# Reshaping an antibody interface against a Frankia anti-sigma factor antagonist

The starting design was an antibody Fv that straddled a helix and a neighbouring strand of its target, an anti-sigma factor antagonist from Frankia. Every structure here was computed, and every verdict on binding came from a prediction, not a measurement.

Target sequence: MEPSVRVEVIGREAIVVHPVGDIDYSSLDPLREALLDARVAGVRDIVVDLAQVSFLDSQGLAVILFAHQRQRSAGGRLALRNLNEDAYRLLHVTNLTSVIEVDHGSAAAASGLATRRGA

Starting design: VH: QVQLQQSGAELVRPGTSVKVSCKASGYDFTEYFIQWIKQRPGQGLEWIGVIYPGDGDTDYNANFKGKATLTADKSSSIVYMQLSSLTSDDSAVYFCARSKGPFPYYPAYWGQGTTLTVSS VL: DVVMTQTPLSLPVSLGDQASISCSSSQSFDLDDGFYYLHWYLQKPGQSPKLLIYKNSKRASGVPDRFSGSGSGTYFTLKISRVEAEDLGVYFCSQGGGNTITFGGGTKLEIK

Numbering runs sequentially along each chain. Binder residues are marked VH or VL, and unmarked residues belong to the target.

VL held the helix. VL L31 and VL F35 rested on L36, while VL Y37 lay against D37 and V40 and hydrogen-bonded to D37. VL K55 formed salt bridges with E33 and D37, VL K58 paired with E33, and VL G98 bonded to V40 backbone to backbone.

VH reached from the helix to the strands. VH F103 sat among I15, D37, A38 and A41, VH P102 touched V7, and VH Y52 covered V9. In the adjoining target loop, R12 made a salt bridge with VH D57 and a hydrogen bond with the backbone of VH T58.

Each round was compared with the parent, the best design up to that point.

## Round 1: VH Y52W and VL G96V

Together, VH Y52W and VL G96V were predicted to boost binding. In CDR-H2, the tryptophan kept V9, extended over I10 and G11, and hydrogen-bonded to the I10 backbone. In CDR-L3, valine settled against V40, which glycine had only grazed.

Nearby, VH F33 gained contact with R12 and VH F103 with V43, although R12 lost its salt bridge to VH D57 and its bond to VH T58. Added nonpolar contact may explain the gain, but neither mutation was tested alone. Both were carried forward.

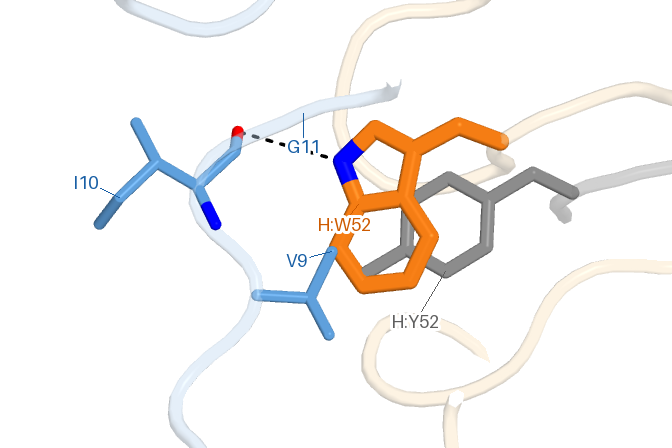
VH Y52W is shown with the old side chain in gray, the new one in orange, and target residues V9, I10 and G11 in blue. In every panel, a dashed line is a polar contact in that particular model; the text follows the consensus of the predictions, so the two can differ.

## Round 2: VL G98Q/N99G

VL G98Q/N99G left predicted binding about the same and was not kept. Both CDR-L3 positions only skimmed the surface around R12, V40 and A41, before and after, so there was probably little to gain or lose. Elsewhere, VH F103 slipped off V43.

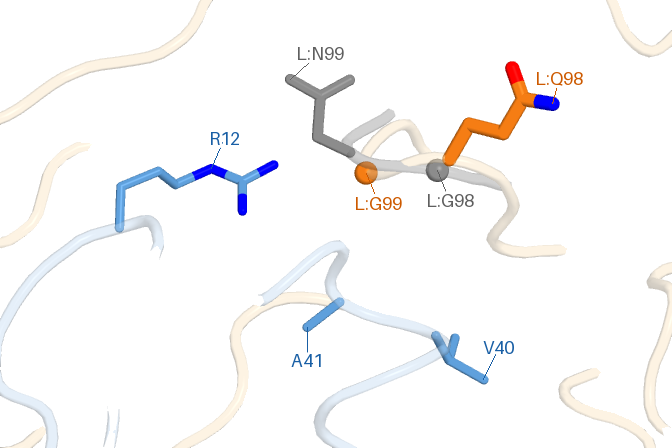
VL G98Q/N99G is shown beside target residues R12, V40 and A41.

## Round 3: VH F33Y/G54P/D59Y

The triple mutation VH F33Y/G54P/D59Y was predicted to be harmless, but no help. In CDR-H1, VH Y33 kept V9 and gave up R12. In CDR-H2, VH position 54 stayed out of steady contact, and VH Y59 forfeited the aspartate's salt bridge to R12. VH D57 resumed its own bridge to that arginine and VL F29 met V40, which may have compensated. The parent stood.

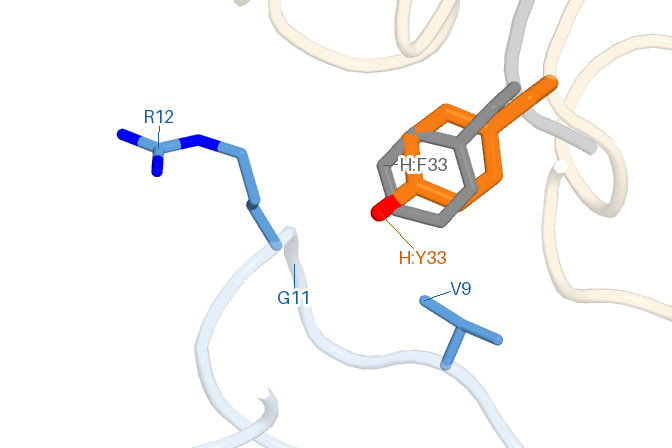
VH F33Y is shown with target residues V9, G11 and R12.

## Round 4: VL L31Y/Y37G

VL L31Y/Y37G gave a predicted loss and was discarded. In the parent's CDR-L1, VL L31 touched L36, while VL Y37 spanned L36, D37 and V40 and hydrogen-bonded to both the side chain and backbone of D37. The model could not place the mutant reliably, so its contacts are unknown. Removing the tyrosine's ring and hydroxyl is a plausible cause, though extra bulk at VL position 31 could also have mattered.

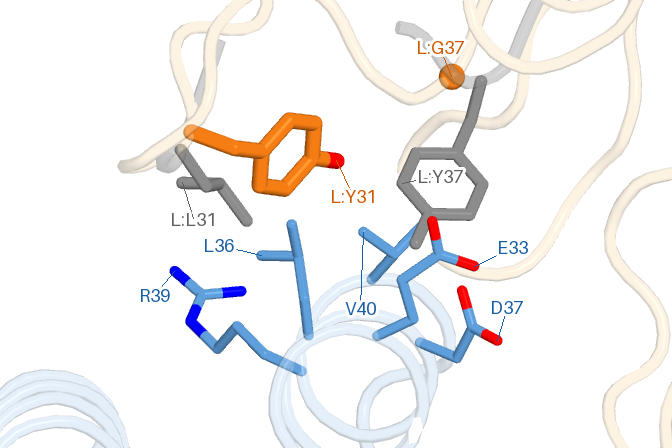
VL L31Y/Y37G is shown along the target helix at L36, D37 and V40.

## Round 5: VH W52F/F103H

With VH W52F/F103H, the design was about as likely to bind, by the model, and the parent was retained. VH F52 held V9 but lost I10, G11 and the backbone hydrogen bond. In CDR-H3, VH H103 kept I15, D37, A38 and A41 while releasing V7 and V43. VL F29 gained V40. The lost contacts apparently mattered little, or were offset.

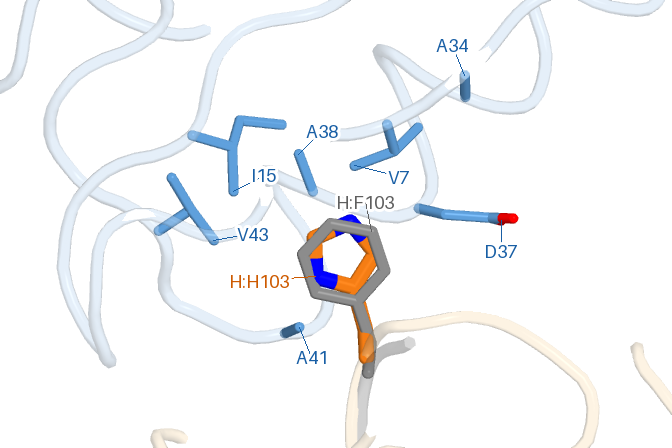
VH F103H is shown among target residues including I15, D37, A38 and A41.

## Round 6: VH W52L and VL K55R

Pairing VH W52L with VL K55R was predicted to diminish binding, and neither was adopted. The tryptophan had covered V9 through G11, and the CDR-L2 lysine had bridged E33 and D37. No dependable arrangement emerged for the mutant. Leucine may cover the strand less well than a flat ring, or arginine may fit poorly between the acids despite keeping the charge.

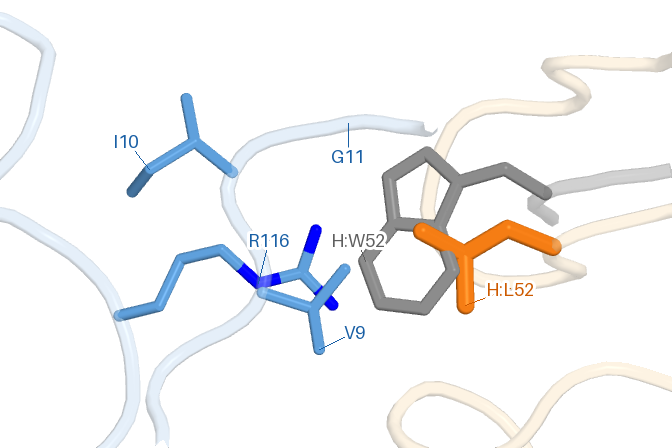
VH W52L is shown near target residues V9, I10 and G11.

## Round 7: VH T58V and VL F35L/Y37T

VH T58V with VL F35L/Y37T made the design less likely to bind, by the model, so the parent remained. VH T58 in CDR-H2 had only brushed R12, whereas VL F35 in CDR-L1 had lain across R32, E33 and L36. The mutant's placement was too uncertain to read. Threonine has a hydroxyl but lacks tyrosine's reach, and this second loss involving VL Y37 suggests that its hold on D37 mattered.

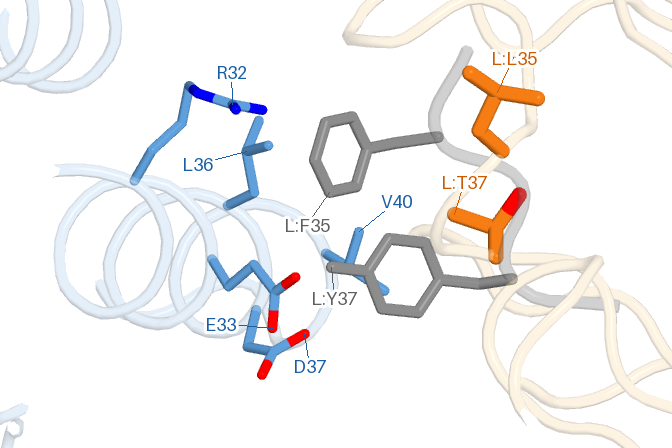
VL F35L/Y37T is shown with target residues R32, E33, L36, D37 and V40.

## Round 8: VH Y105G and VL D32T

The prediction for VH Y105G with VL D32T was essentially unchanged, and both were set aside. Glycine in CDR-H3 gave up the tyrosine's contacts with D37 and A41. In CDR-L1, aspartate had leaned on L36, while threonine only grazed L36 and R70. VL F35 lost E33, and VL F29 picked up V40. That a whole ring could go suggests VH Y105 was contributing little.

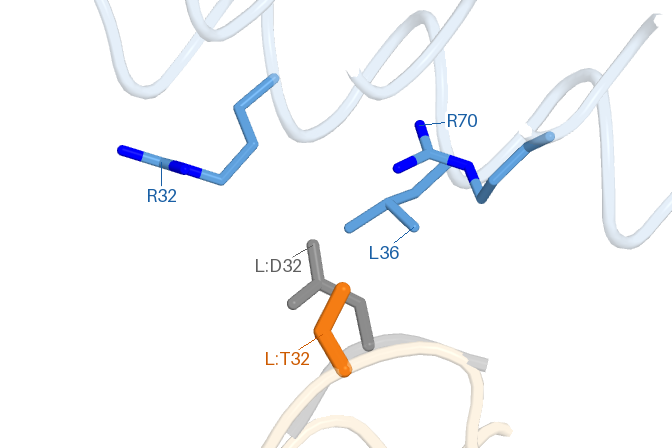
VL D32T is shown beside target residues R32, L36 and R70.

## Round 9: VH F103L

The single mutation VH F103L brought a predicted gain and entered the parent. Phenylalanine at this CDR-H3 position had touched V7, I15, D37, A38, A41 and V43, whereas leucine touched only D37 and A38. The credit is unambiguous, but the contacts do not explain it. Perhaps a smaller, more flexible hydrophobic side chain sat more comfortably between helix and strands.

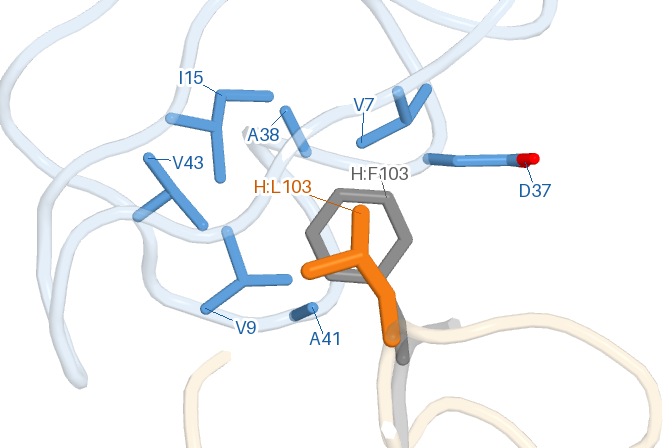
VH F103L is shown among target residues including V7, I15, D37, A38, A41 and V43.

## Round 10: VL F35Y

VL F35Y was predicted to be neutral and was not retained. The CDR-L1 ring stayed on E33 and L36 but lost R32. The added hydroxyl made no new hydrogen bond to the target, so the ring itself probably did the useful work.

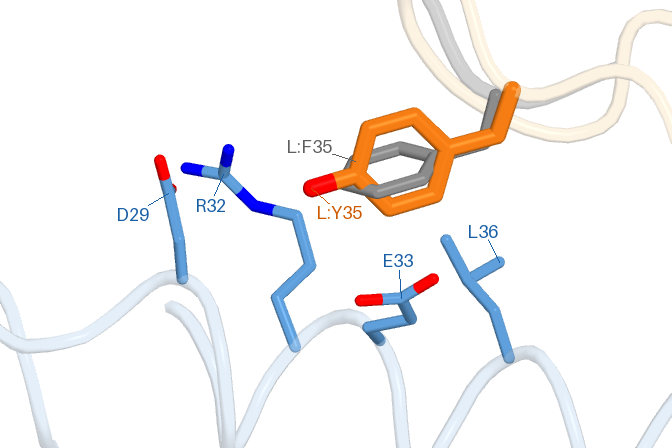
VL F35Y is shown with target residues D29, R32, E33 and L36.

## Round 11: VH Y105L and VL N99G

Combining VH Y105L and VL N99G was predicted to be helpful, and both were kept. In this parent, the CDR-H3 tyrosine touched only D37. Leucine also reached V40 and A41, a small nonpolar patch suited to an aliphatic side chain.

In CDR-L3, asparagine had hydrogen-bonded to R12. Glycine did so through its backbone and added a bond to the backbone of V40, possibly because it let the loop bend more freely. Either mutation could have contributed.

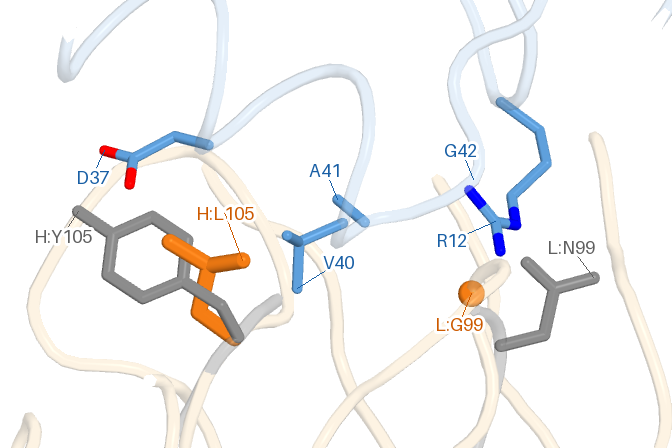
VH Y105L and VL N99G are shown with target residues R12, D37, V40, A41 and G42.

## Round 12: VH L103R and VL F29K

A large predicted loss followed VH L103R with VL F29K, and the pair was dropped. The CDR-H3 leucine had been resting on D37, A38 and A41. Arginine instead lay along I15, A41 and V43 and hydrogen-bonded to the backbones of G11 and R12. In CDR-L1, lysine lost the phenylalanine's contact with V40.

VL F35 also left R32 and E33, and VL G98 lost its bond to V40. New salt bridges, from VH D57 to R12 and VL D32 to R39, did not rescue the design. Placing charges at largely nonpolar sites probably disturbed the fit along the helix.

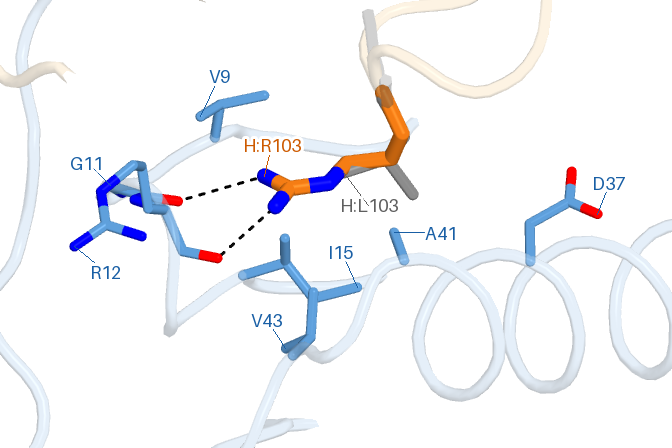
VH L103R is shown among target residues including G11, R12, I15, A41 and V43.

## Round 13: VH P102L and VL D32E/K58R

By the model, VH P102L with VL D32E/K58R made binding more likely, and all three joined the parent. In CDR-L1, VL D32 had been paired with R32. The longer glutamate kept that salt bridge, added one to R70, and lay against L36 and F66.

VL R58 in CDR-L2 preserved the lysine's bridge to E33. VH L102 in CDR-H3 only brushed V9, as proline had, and V7, while VH L103 lost A41. The glutamate's reach is the likeliest explanation, though it was not tested alone.

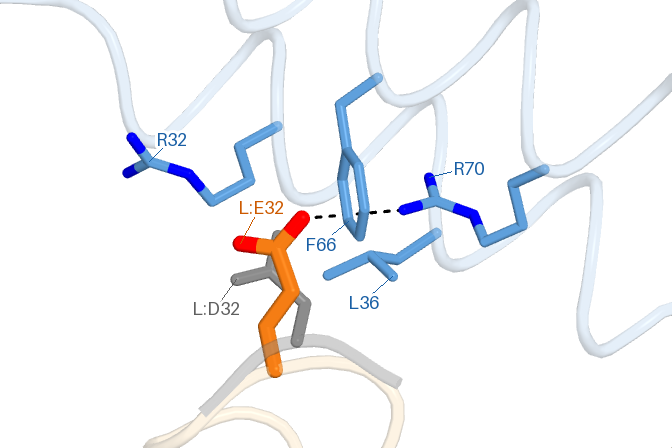
VL D32E is shown with target residues R32, L36, F66 and R70.

## Round 14: VH L105Y and VL F35W

VH L105Y with VL F35W was predicted to diminish binding sharply, leaving the parent in place. Tyrosine in CDR-H3 kept A41 but lost the leucine's contacts with D37 and V40. In CDR-L1, tryptophan kept L36 and traded R32 and E33 for R70. VL L31 lost both L36 and R70, and VH V50 lost R12. The larger rings may have crowded a closely fitted interface.

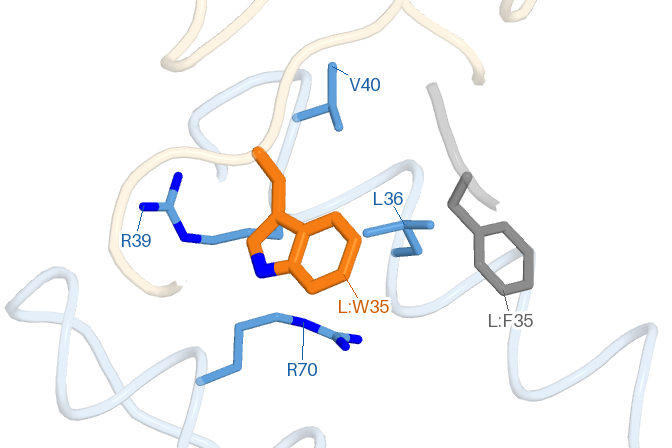
VL F35W is shown near target residues L36, R39, V40 and R70, with the old binder laid onto the new pose.

## Round 15: VH F33H/W52Y

VH F33H/W52Y made no appreciable difference to predicted binding and was not kept. Histidine in CDR-H1 only skimmed V9 and R12, where phenylalanine had sat firmly. Tyrosine in CDR-H2 kept V9 and G11 and added R12. VH D55 gained a bond to the R12 backbone, but VH D59 no longer lay against R12, and VH D57 came near the like-charged E13. These shifts may have cancelled out.

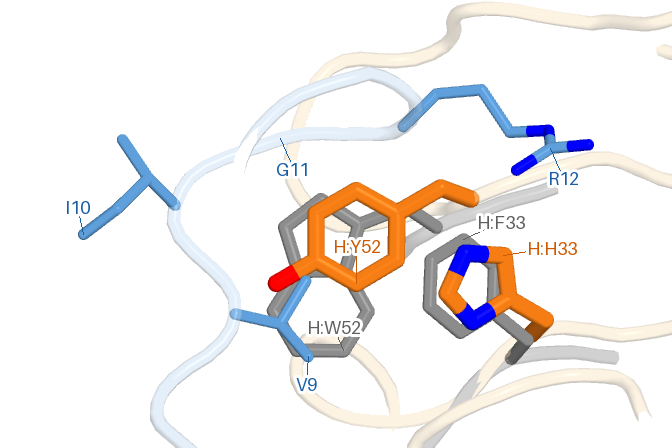
VH F33H/W52Y is shown beside target residues V9, I10, G11 and R12.

## The resulting design

The best design came from round 13 and carried VH Y52W/P102L/F103L/Y105L and VL D32E/K58R/G96V/N99G. It was predicted to bind far better than the start, with a confidently modelled interface.

Final design: VH: QVQLQQSGAELVRPGTSVKVSCKASGYDFTEYFIQWIKQRPGQGLEWIGVIWPGDGDTDYNANFKGKATLTADKSSSIVYMQLSSLTSDDSAVYFCARSKGLLPLYPAYWGQGTTLTVSS VL: DVVMTQTPLSLPVSLGDQASISCSSSQSFDLEDGFYYLHWYLQKPGQSPKLLIYKNSRRASGVPDRFSGSGSGTYFTLKISRVEAEDLGVYFCSQVGGGTITFGGGTKLEIK

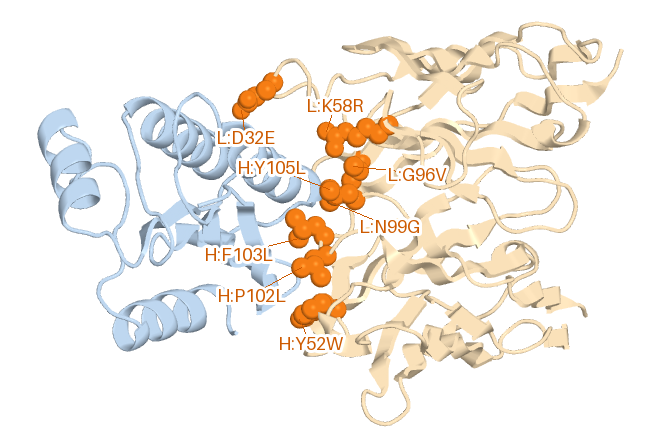
The whole final complex is shown with the target in pale blue, the binder in pale orange, and side chains that differ from the start as orange spheres.

## What this target wants from a binder

The predictions favored close nonpolar cover of the helix from L36 to A41. This came from leucines at VH 103 and 105, valine at VL 96, leucine at VL 31, and phenylalanine or tyrosine at VL 35. VL Y37 added hydrogen bonds to D37, and glycines at VL 98 and 99 bonded to the V40 backbone. Among the gains, only VH F103L was isolated.

Around that core, the favored designs matched charges: VL E32 with R32 and R70, VL K55 with E33 and D37, VL R58 with E33, and a CDR-H2 aspartate with R12. Over V9, an aromatic residue at VH 52 served, with tryptophan, phenylalanine and tyrosine all tolerated.

Although each came with other mutations, the predictions argued against shrinking VL Y37, putting positive charge at VH 103 or VL 29, and pairing VH W52L with VL K55R or VH L105Y with VL F35W. Overall, they favored side chains that fitted the helix over those that merely added bulk.